# Mutating a nanobody against a Vagococcus DUF2187 protein

The binding site on this DUF2187 domain-containing protein from Vagococcus mixes amides, hydroxyls and an acidic side chain with scattered hydrophobic groups, spread over strands and loops. A binder must strip water from polar groups here and repay that cost with hydrogen bonds and close packing. Every structure and every effect on binding described below was computed, not measured.

Target sequence: MISKNKKLITGTISEIFTNIPETKQRINNAKTAVIKYEIDNQVCYSQNRINVSINSQVGDSIEIYYEIDNVTKVYKKIL

Starting nanobody (VHH): EVQLVESGGGLVQAGGSLRLSCVASGIPIISNVMAWYRQPPGNERDWVATIIGGNTSYADSVKGRFTVSRDNAKNTLYLQMNSLEPEDTATYYCWDNKYQIWGQGTLVTVSS

The two are predicted to dock like this:
Amino acid sequence: MISKNKKLITGTISEIFTNIPETKQRINNAKTAVIKYEIDNQVCYSQNRINVSINSQVGDSIEIYYEIDNVTKVYKKIL
Amino acid sequence: EVQLVESGGGLVQAGGSLRLSCVASGIPIISNVMAWYRQPPGNERDWVATIIGGNTSYADSVKGRFTVSRDNAKNTLYLQMNSLEPEDTATYYCWDNKYQIWGQGTLVTVSS
């Protein structure tokens, strides 16, 4: 059985989504993002969204991992 | 208008073969990252195969049985499915990565 291999790459935030609760209680809203990156000069956008900081903006650089076999599946960098 | 339209699904006996087509209109697909996904009845959409540049990759469950290819002149993505098994029963979706769009899907039913 081959474990899933990932590769570290620097991408950019392409689109940001904010989940704002219907009630207006004070909470720290999370942002999620689609990430744009390039593999061998081919532009990719992540199929899944990942959490980003509340201060993130479209165009910001971000380090991610992508799966070698399923290159549009991405993960946040593990600290 | 931008759209992907899948076709070629149907009922097939186990061990049989089908070729799915995904015709793109309103966008060129020649250099896009594209993929096939499938959604079995009552389940979530699963990744099947990806084409990026001249390279292809496959989910373990379909390796050796399925082949993705692209005909740039026809702006069409294909999925050749051989040695079909009942667990391959699903709605198959074409996905274009660059434009982040899905087709409407084509149903494949594999009878035992």

Residues are numbered sequentially along each chain, not by an antibody scheme. In the starting model, Ile52 in the binder's CDR2 lay against target Ile39 and Gln42, while Trp95 and Asn97 in CDR3 covered target Cys44, Tyr45, Gln47 and Thr72. Binder Ser57 and framework Trp47 met the target loop carrying Asp69 and Asn70, and framework Tyr37 touched target Gln47. Each trial mutated the best design up to that point, called the parent.

## Trial 1: I52M and G53T

With I52M and G53T in CDR2, the predicted affinity for the target rose. Met52 kept the contacts of isoleucine with target Ile39 and Gln42. Gly53 had only grazed Gln42, whereas Thr53 hydrogen-bonded to it through both backbone and side chain, and binder Val33 now rested against it too. Pairing a hydroxyl with the glutamine plausibly helped, although the mutations were not tested separately. Both were carried forward.

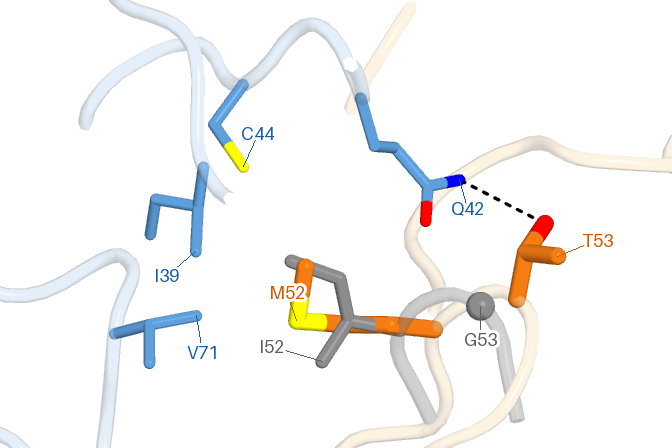
I52M and G53T near target Ile39, Gln42, Cys44 and Val71, with old side chains in gray, new ones in orange and target residues in blue. These views use one predicted model apiece and draw its polar contacts as dashes; the text goes by what most predictions agree on, which may be fewer bonds.

## Trial 2: V33T and T50Y

After V33T in CDR1 and T50Y in CDR2, the binder was predicted to hold the target far more loosely than the parent did. Val33 had lain against target Gln42, and Thr50 had brushed target Asn70. The variant could not be placed reliably on the target. A bulky ring at 50 or added polarity at 33 could have been responsible, and neither was kept.

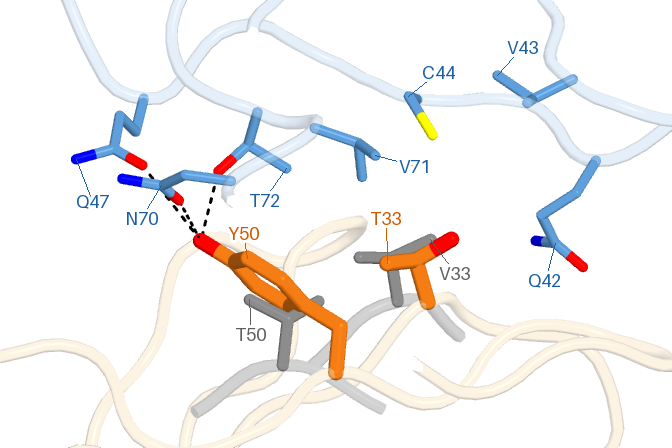
V33T and T50Y with target Gln42, Cys44, Asn70 and Val71.

## Trial 3: Q100H

With Q100H in CDR3, modelled binding was much weaker than for the parent. Gln100 had made only glancing contact with target Tyr45 and Ser46. His100 settled against Tyr45, as did binder Lys98, and binder Tyr37 traded its packing on target Gln47 for a hydrogen bond. These contacts did not explain so large a loss. Glutamine was retained.

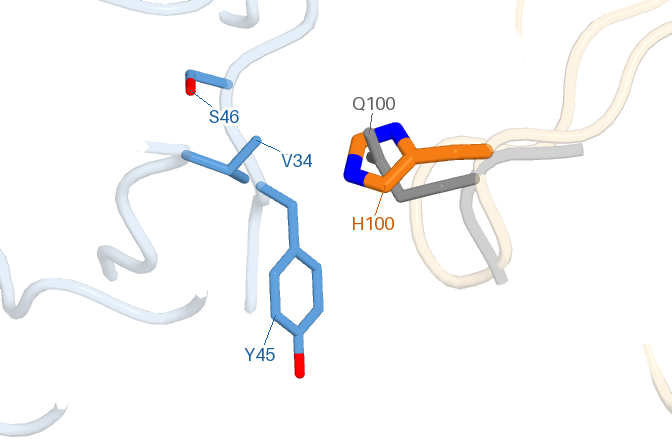
Q100H beside target Val34, Tyr45 and Ser46.

## Trial 4: S31G

With S31G in CDR1, the computed affinity stayed about where it was. The backbone of Ser31 had hydrogen-bonded to target Gln42. Gly31 hardly reached that residue, and binder Val33 also lost contact with it. These interactions apparently contributed little, perhaps because Thr53 still engaged the same glutamine. The parent was unchanged.

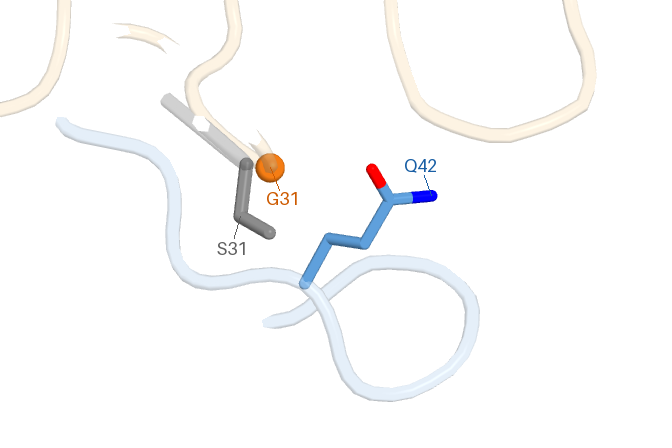
S31G next to target Gln42.

## Trial 5: W95F

After W95F in CDR3, the binder was expected to hold the target about as tightly as the parent did. Trp95 had spanned target Gln47 and Thr72, but the smaller phenylalanine made no persistent contact. Binder Ser31 and Val33 lost their interactions with target Gln42, and binder Tyr37 drew away from Gln47. Binder Gln100 gained packing on target Tyr45, which may have compensated, though the contacts did not fully account for the tolerance. Tryptophan stayed.

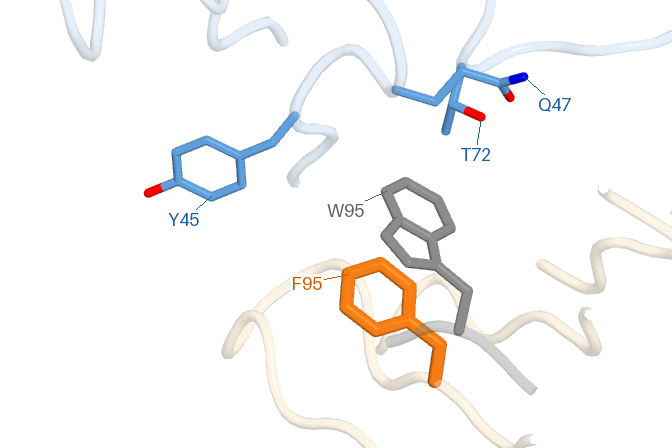
W95F with target Tyr45, Gln47 and Thr72.

## Trial 6: T53G and G54S

With T53G and G54S in CDR2, predicted binding was weaker than for the parent. Returning position 53 to glycine removed its hydrogen bonds to target Gln42, while position 54 had no lasting target contact as either glycine or serine. Because Met52 was still present, the result supported a role for Thr53 in trial 1, although Ser54 could also have disturbed the loop. Both mutations were discarded.

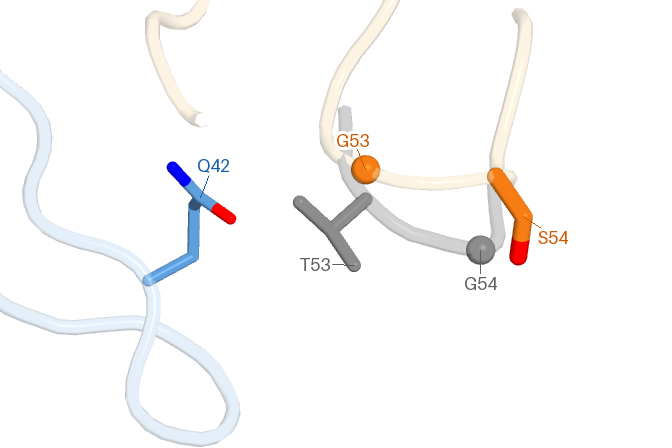
T53G and G54S near target Gln42.

## Trial 7: S57R

With S57R in CDR2, the modelled affinity increased. Ser57 had touched target Asp69 and hydrogen-bonded to its backbone. The longer arginine bonded instead to the backbone of target Ile68, and binder framework Trp102 came into contact with target Gln47. A guanidinium group is a good donor for backbone carbonyls. Its positive charge may also have suited the neighborhood of Asp69, although no salt bridge appeared. S57R joined the parent.

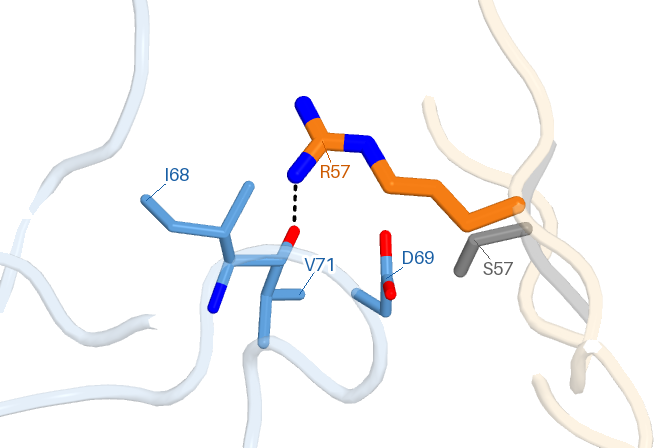
S57R beside target Ile68, Asp69 and Val71.

## Trial 8: S31R and R57L

After S31R in CDR1 and R57L in CDR2, the binder's predicted hold on the target was far looser than the parent's. Arg31 preserved the backbone hydrogen bond to target Gln42. Leu57 gave up the bond to target Ile68 and leaned on target Val71, along with binder Met52. An unfavorable approach between binder Asp60 and target Asp69 also disappeared, yet neither this nor the new packing rescued the variant. Losing the donor and charge at 57 was the likelier cause, but Arg31 could not be excluded. The pair was rejected.

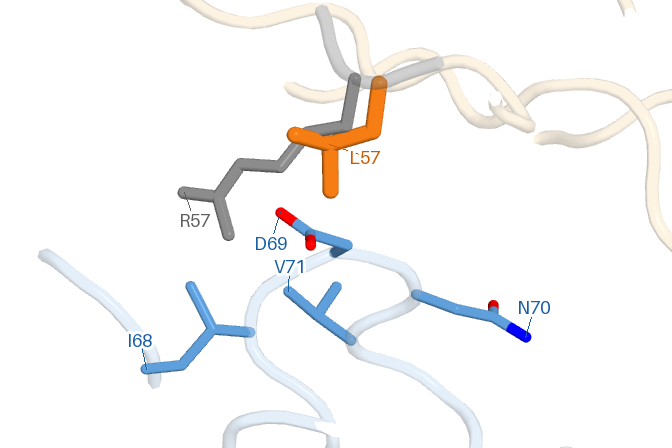
R57L with target Ile68, Asp69, Asn70 and Val71.

## Trial 9: V33N and W95V

With V33N in CDR1 and W95V in CDR3, computed binding was much weaker than for the parent. No dependable arrangement of the complex emerged. The mutations replaced a nonpolar contact on target Gln42 with an amide and removed the ring that had covered target Gln47 and Thr72. Since phenylalanine had been tolerated at 95, valine may have been too small, but Asn33 could equally have been at fault. Neither was adopted.

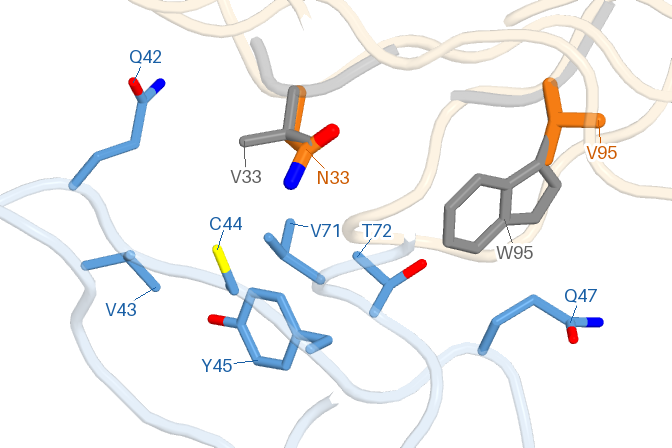
V33N and W95V laid onto the parent's pose, near target Gln42, Cys44, Gln47 and Thr72.

## Trial 10: K98R

With K98R in CDR3, the expected affinity was essentially unchanged. Lys98 had skimmed target Tyr45, and Arg98 found no stable partner. The exchange preserved the positive charge at what seemed to be a peripheral position. Lysine remained.

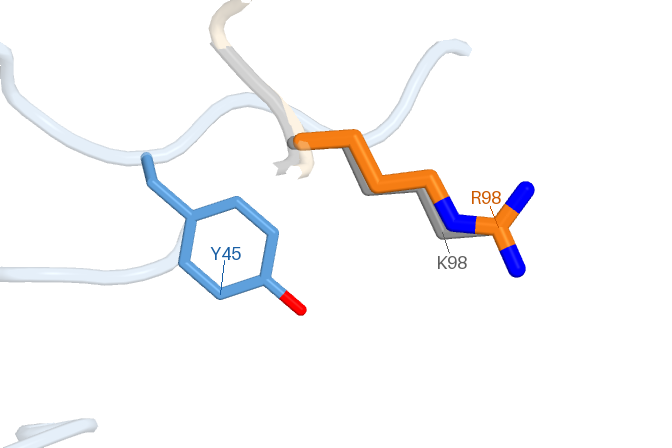
K98R beside target Tyr45.

## Trial 11: V33T

After V33T alone in CDR1, the binder was modelled as holding the target more loosely than the parent did. Threonine resembles valine in shape but has a hydroxyl in place of a methyl group. Thr33 hydrogen-bonded to target Gln42 where valine had packed against it, while binder Thr53 lost its side-chain bond to that residue. The threonines may have competed for the glutamine, so that packing was sacrificed with no net gain in bonding. Valine was kept.

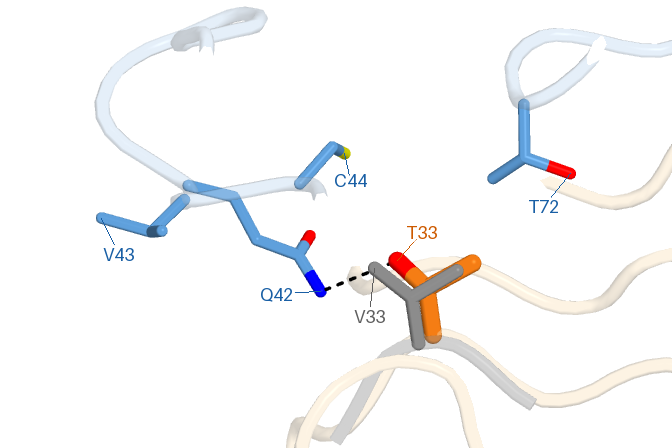
V33T with target Gln42, Val43, Cys44 and Thr72.

## Trial 12: T50I

With T50I in CDR2, predicted binding was about the same as for the parent. Thr50 had sat at the edge of contact with target Asn70 and Val71, and isoleucine fitted against both. A modestly larger, nonpolar side chain was therefore accommodated, but the added contact brought no clear benefit. The mutation was not carried forward.

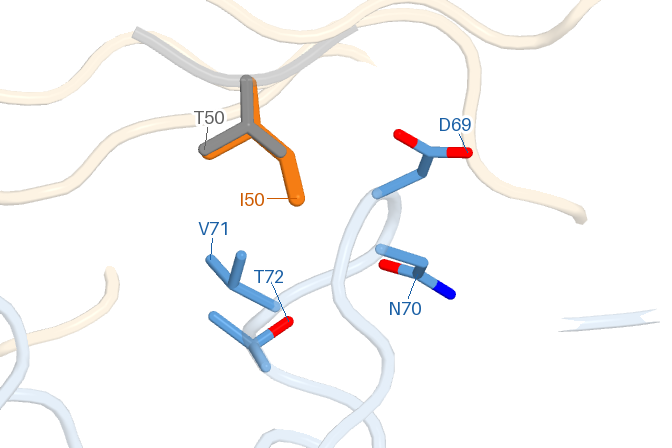
T50I next to target Asp69, Asn70, Val71 and Thr72.

## Trial 13: T50S and N97D

With T50S in CDR2 and N97D in CDR3, the computed affinity fell sharply. The variant's position on the target became uncertain. Thr50 had made little contact, whereas Asn97 had packed against target Tyr45 and hydrogen-bonded to its backbone. Aspartate matches asparagine in size, but its charged side chain cannot donate a hydrogen bond and is costly to bury. That made N97D the stronger suspect, although it was not isolated. Both were dropped.

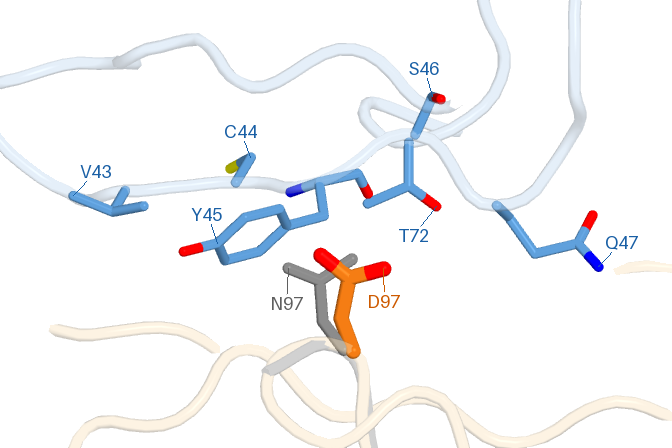
N97D laid onto the parent's pose, with target Cys44, Tyr45, Ser46 and Thr72.

## Trial 14: N97L

After N97L in CDR3, the binder was predicted to grip the target much more loosely than the parent did. No convincing complex was obtained. Leucine has roughly the shape of asparagine but cannot reproduce its side-chain bond to the backbone of target Tyr45. It would probably have covered a polar backbone group without supplying a partner. The parent stood.

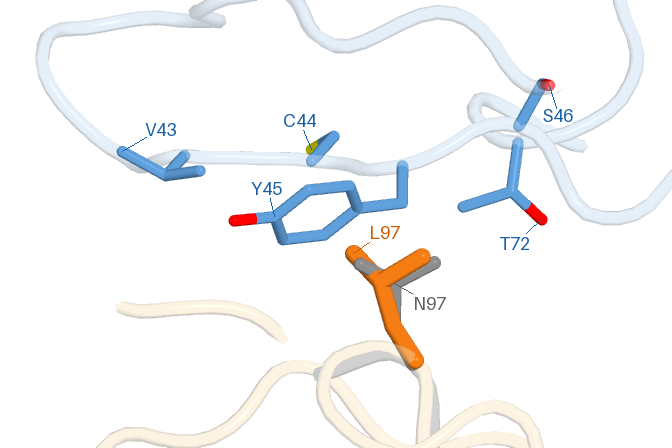
N97L laid onto the parent's pose, near target Cys44, Tyr45, Ser46 and Thr72.

## Trial 15: N97S

With N97S in CDR3, modelled binding was stronger than for the parent. Serine kept the hydrogen bond to the backbone of target Tyr45 but gave up asparagine's packing on that residue. Its neighbors gained contacts: binder Trp95 with target Ser46, Lys98 with target Tyr45, and Gln100 with target Val34. The smaller donor may have let CDR3 sit closer while still satisfying the backbone. N97S was carried forward.

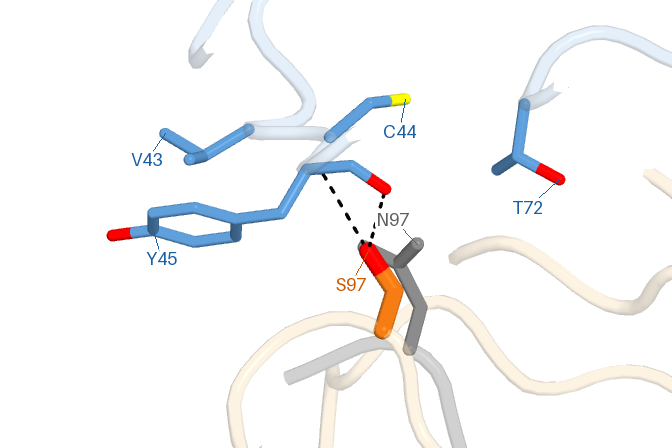
N97S with target Val43, Cys44, Tyr45 and Thr72.

## Trial 16: S97K

With S97K in CDR3, the predicted affinity dropped steeply. The serine's bond to the backbone of target Tyr45 had no identifiable replacement, as the variant lacked a well-defined binding mode. Lysine can donate hydrogen bonds, but it was probably too long, or too costly to bury, at a position that had accepted only short, neutral, polar residues. Serine was retained.

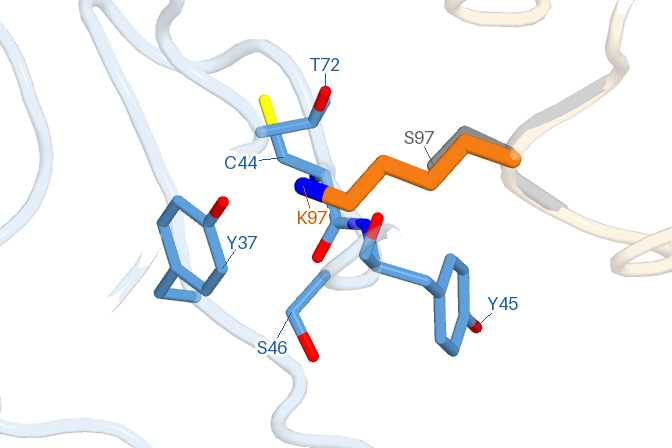
S97K laid onto the parent's pose, among target Tyr37, Cys44, Tyr45, Ser46 and Thr72.

## The resulting design

The best design came from trial 15 and combined I52M, G53T, S57R and N97S. It was predicted to bind far better than the starting nanobody, and its interface was modelled with confidence.

Final sequence: EVQLVESGGGLVQAGGSLRLSCVASGIPIISNVMAWYRQPPGNERDWVATIMTGNTRYADSVKGRFTVSRDNAKNTLYLQMNSLEPEDTATYYCWDSKYQIWGQGTLVTVSS

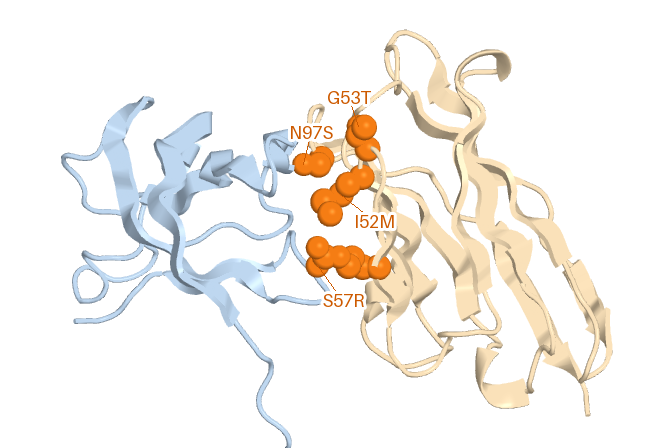
The final complex, with the target in pale blue, the binder in pale orange and side chains that differ from the start as orange spheres.

## What the predictions favor at this site

The predictions favored well-placed hydrogen bonds to three parts of the target. The backbone of Tyr45 was best served by a small, neutral donor at binder position 97, with serine preferred to asparagine. Gln42 suited a hydroxyl from binder Thr53, supported by nonpolar packing from Val33 and Met52. The loop at Ile68 and Asp69 favored the long, positively charged donor Arg57.

Around these bonds, binder Tyr37, Trp95 and Trp102 packed on target Gln47, and binder Trp47 on target Asp69 and Asn70, though of these only position 95 was varied. Phenylalanine there, Gly31, Ile50 and Arg98 were each tolerated without a predicted gain. Binder Asp60 remained close to the like charge of target Asp69, an untested liability.

The predictions argued against leucine or lysine at 97, threonine at 33 and histidine at 100. Asp97, Leu57, Tyr50, Asn33, Val95 and a return to Gly53 also warrant caution, although they fared poorly only in paired mutations. Extra packing alone was no guarantee of better predicted binding, and every improvement included a residue that hydrogen-bonded to the target.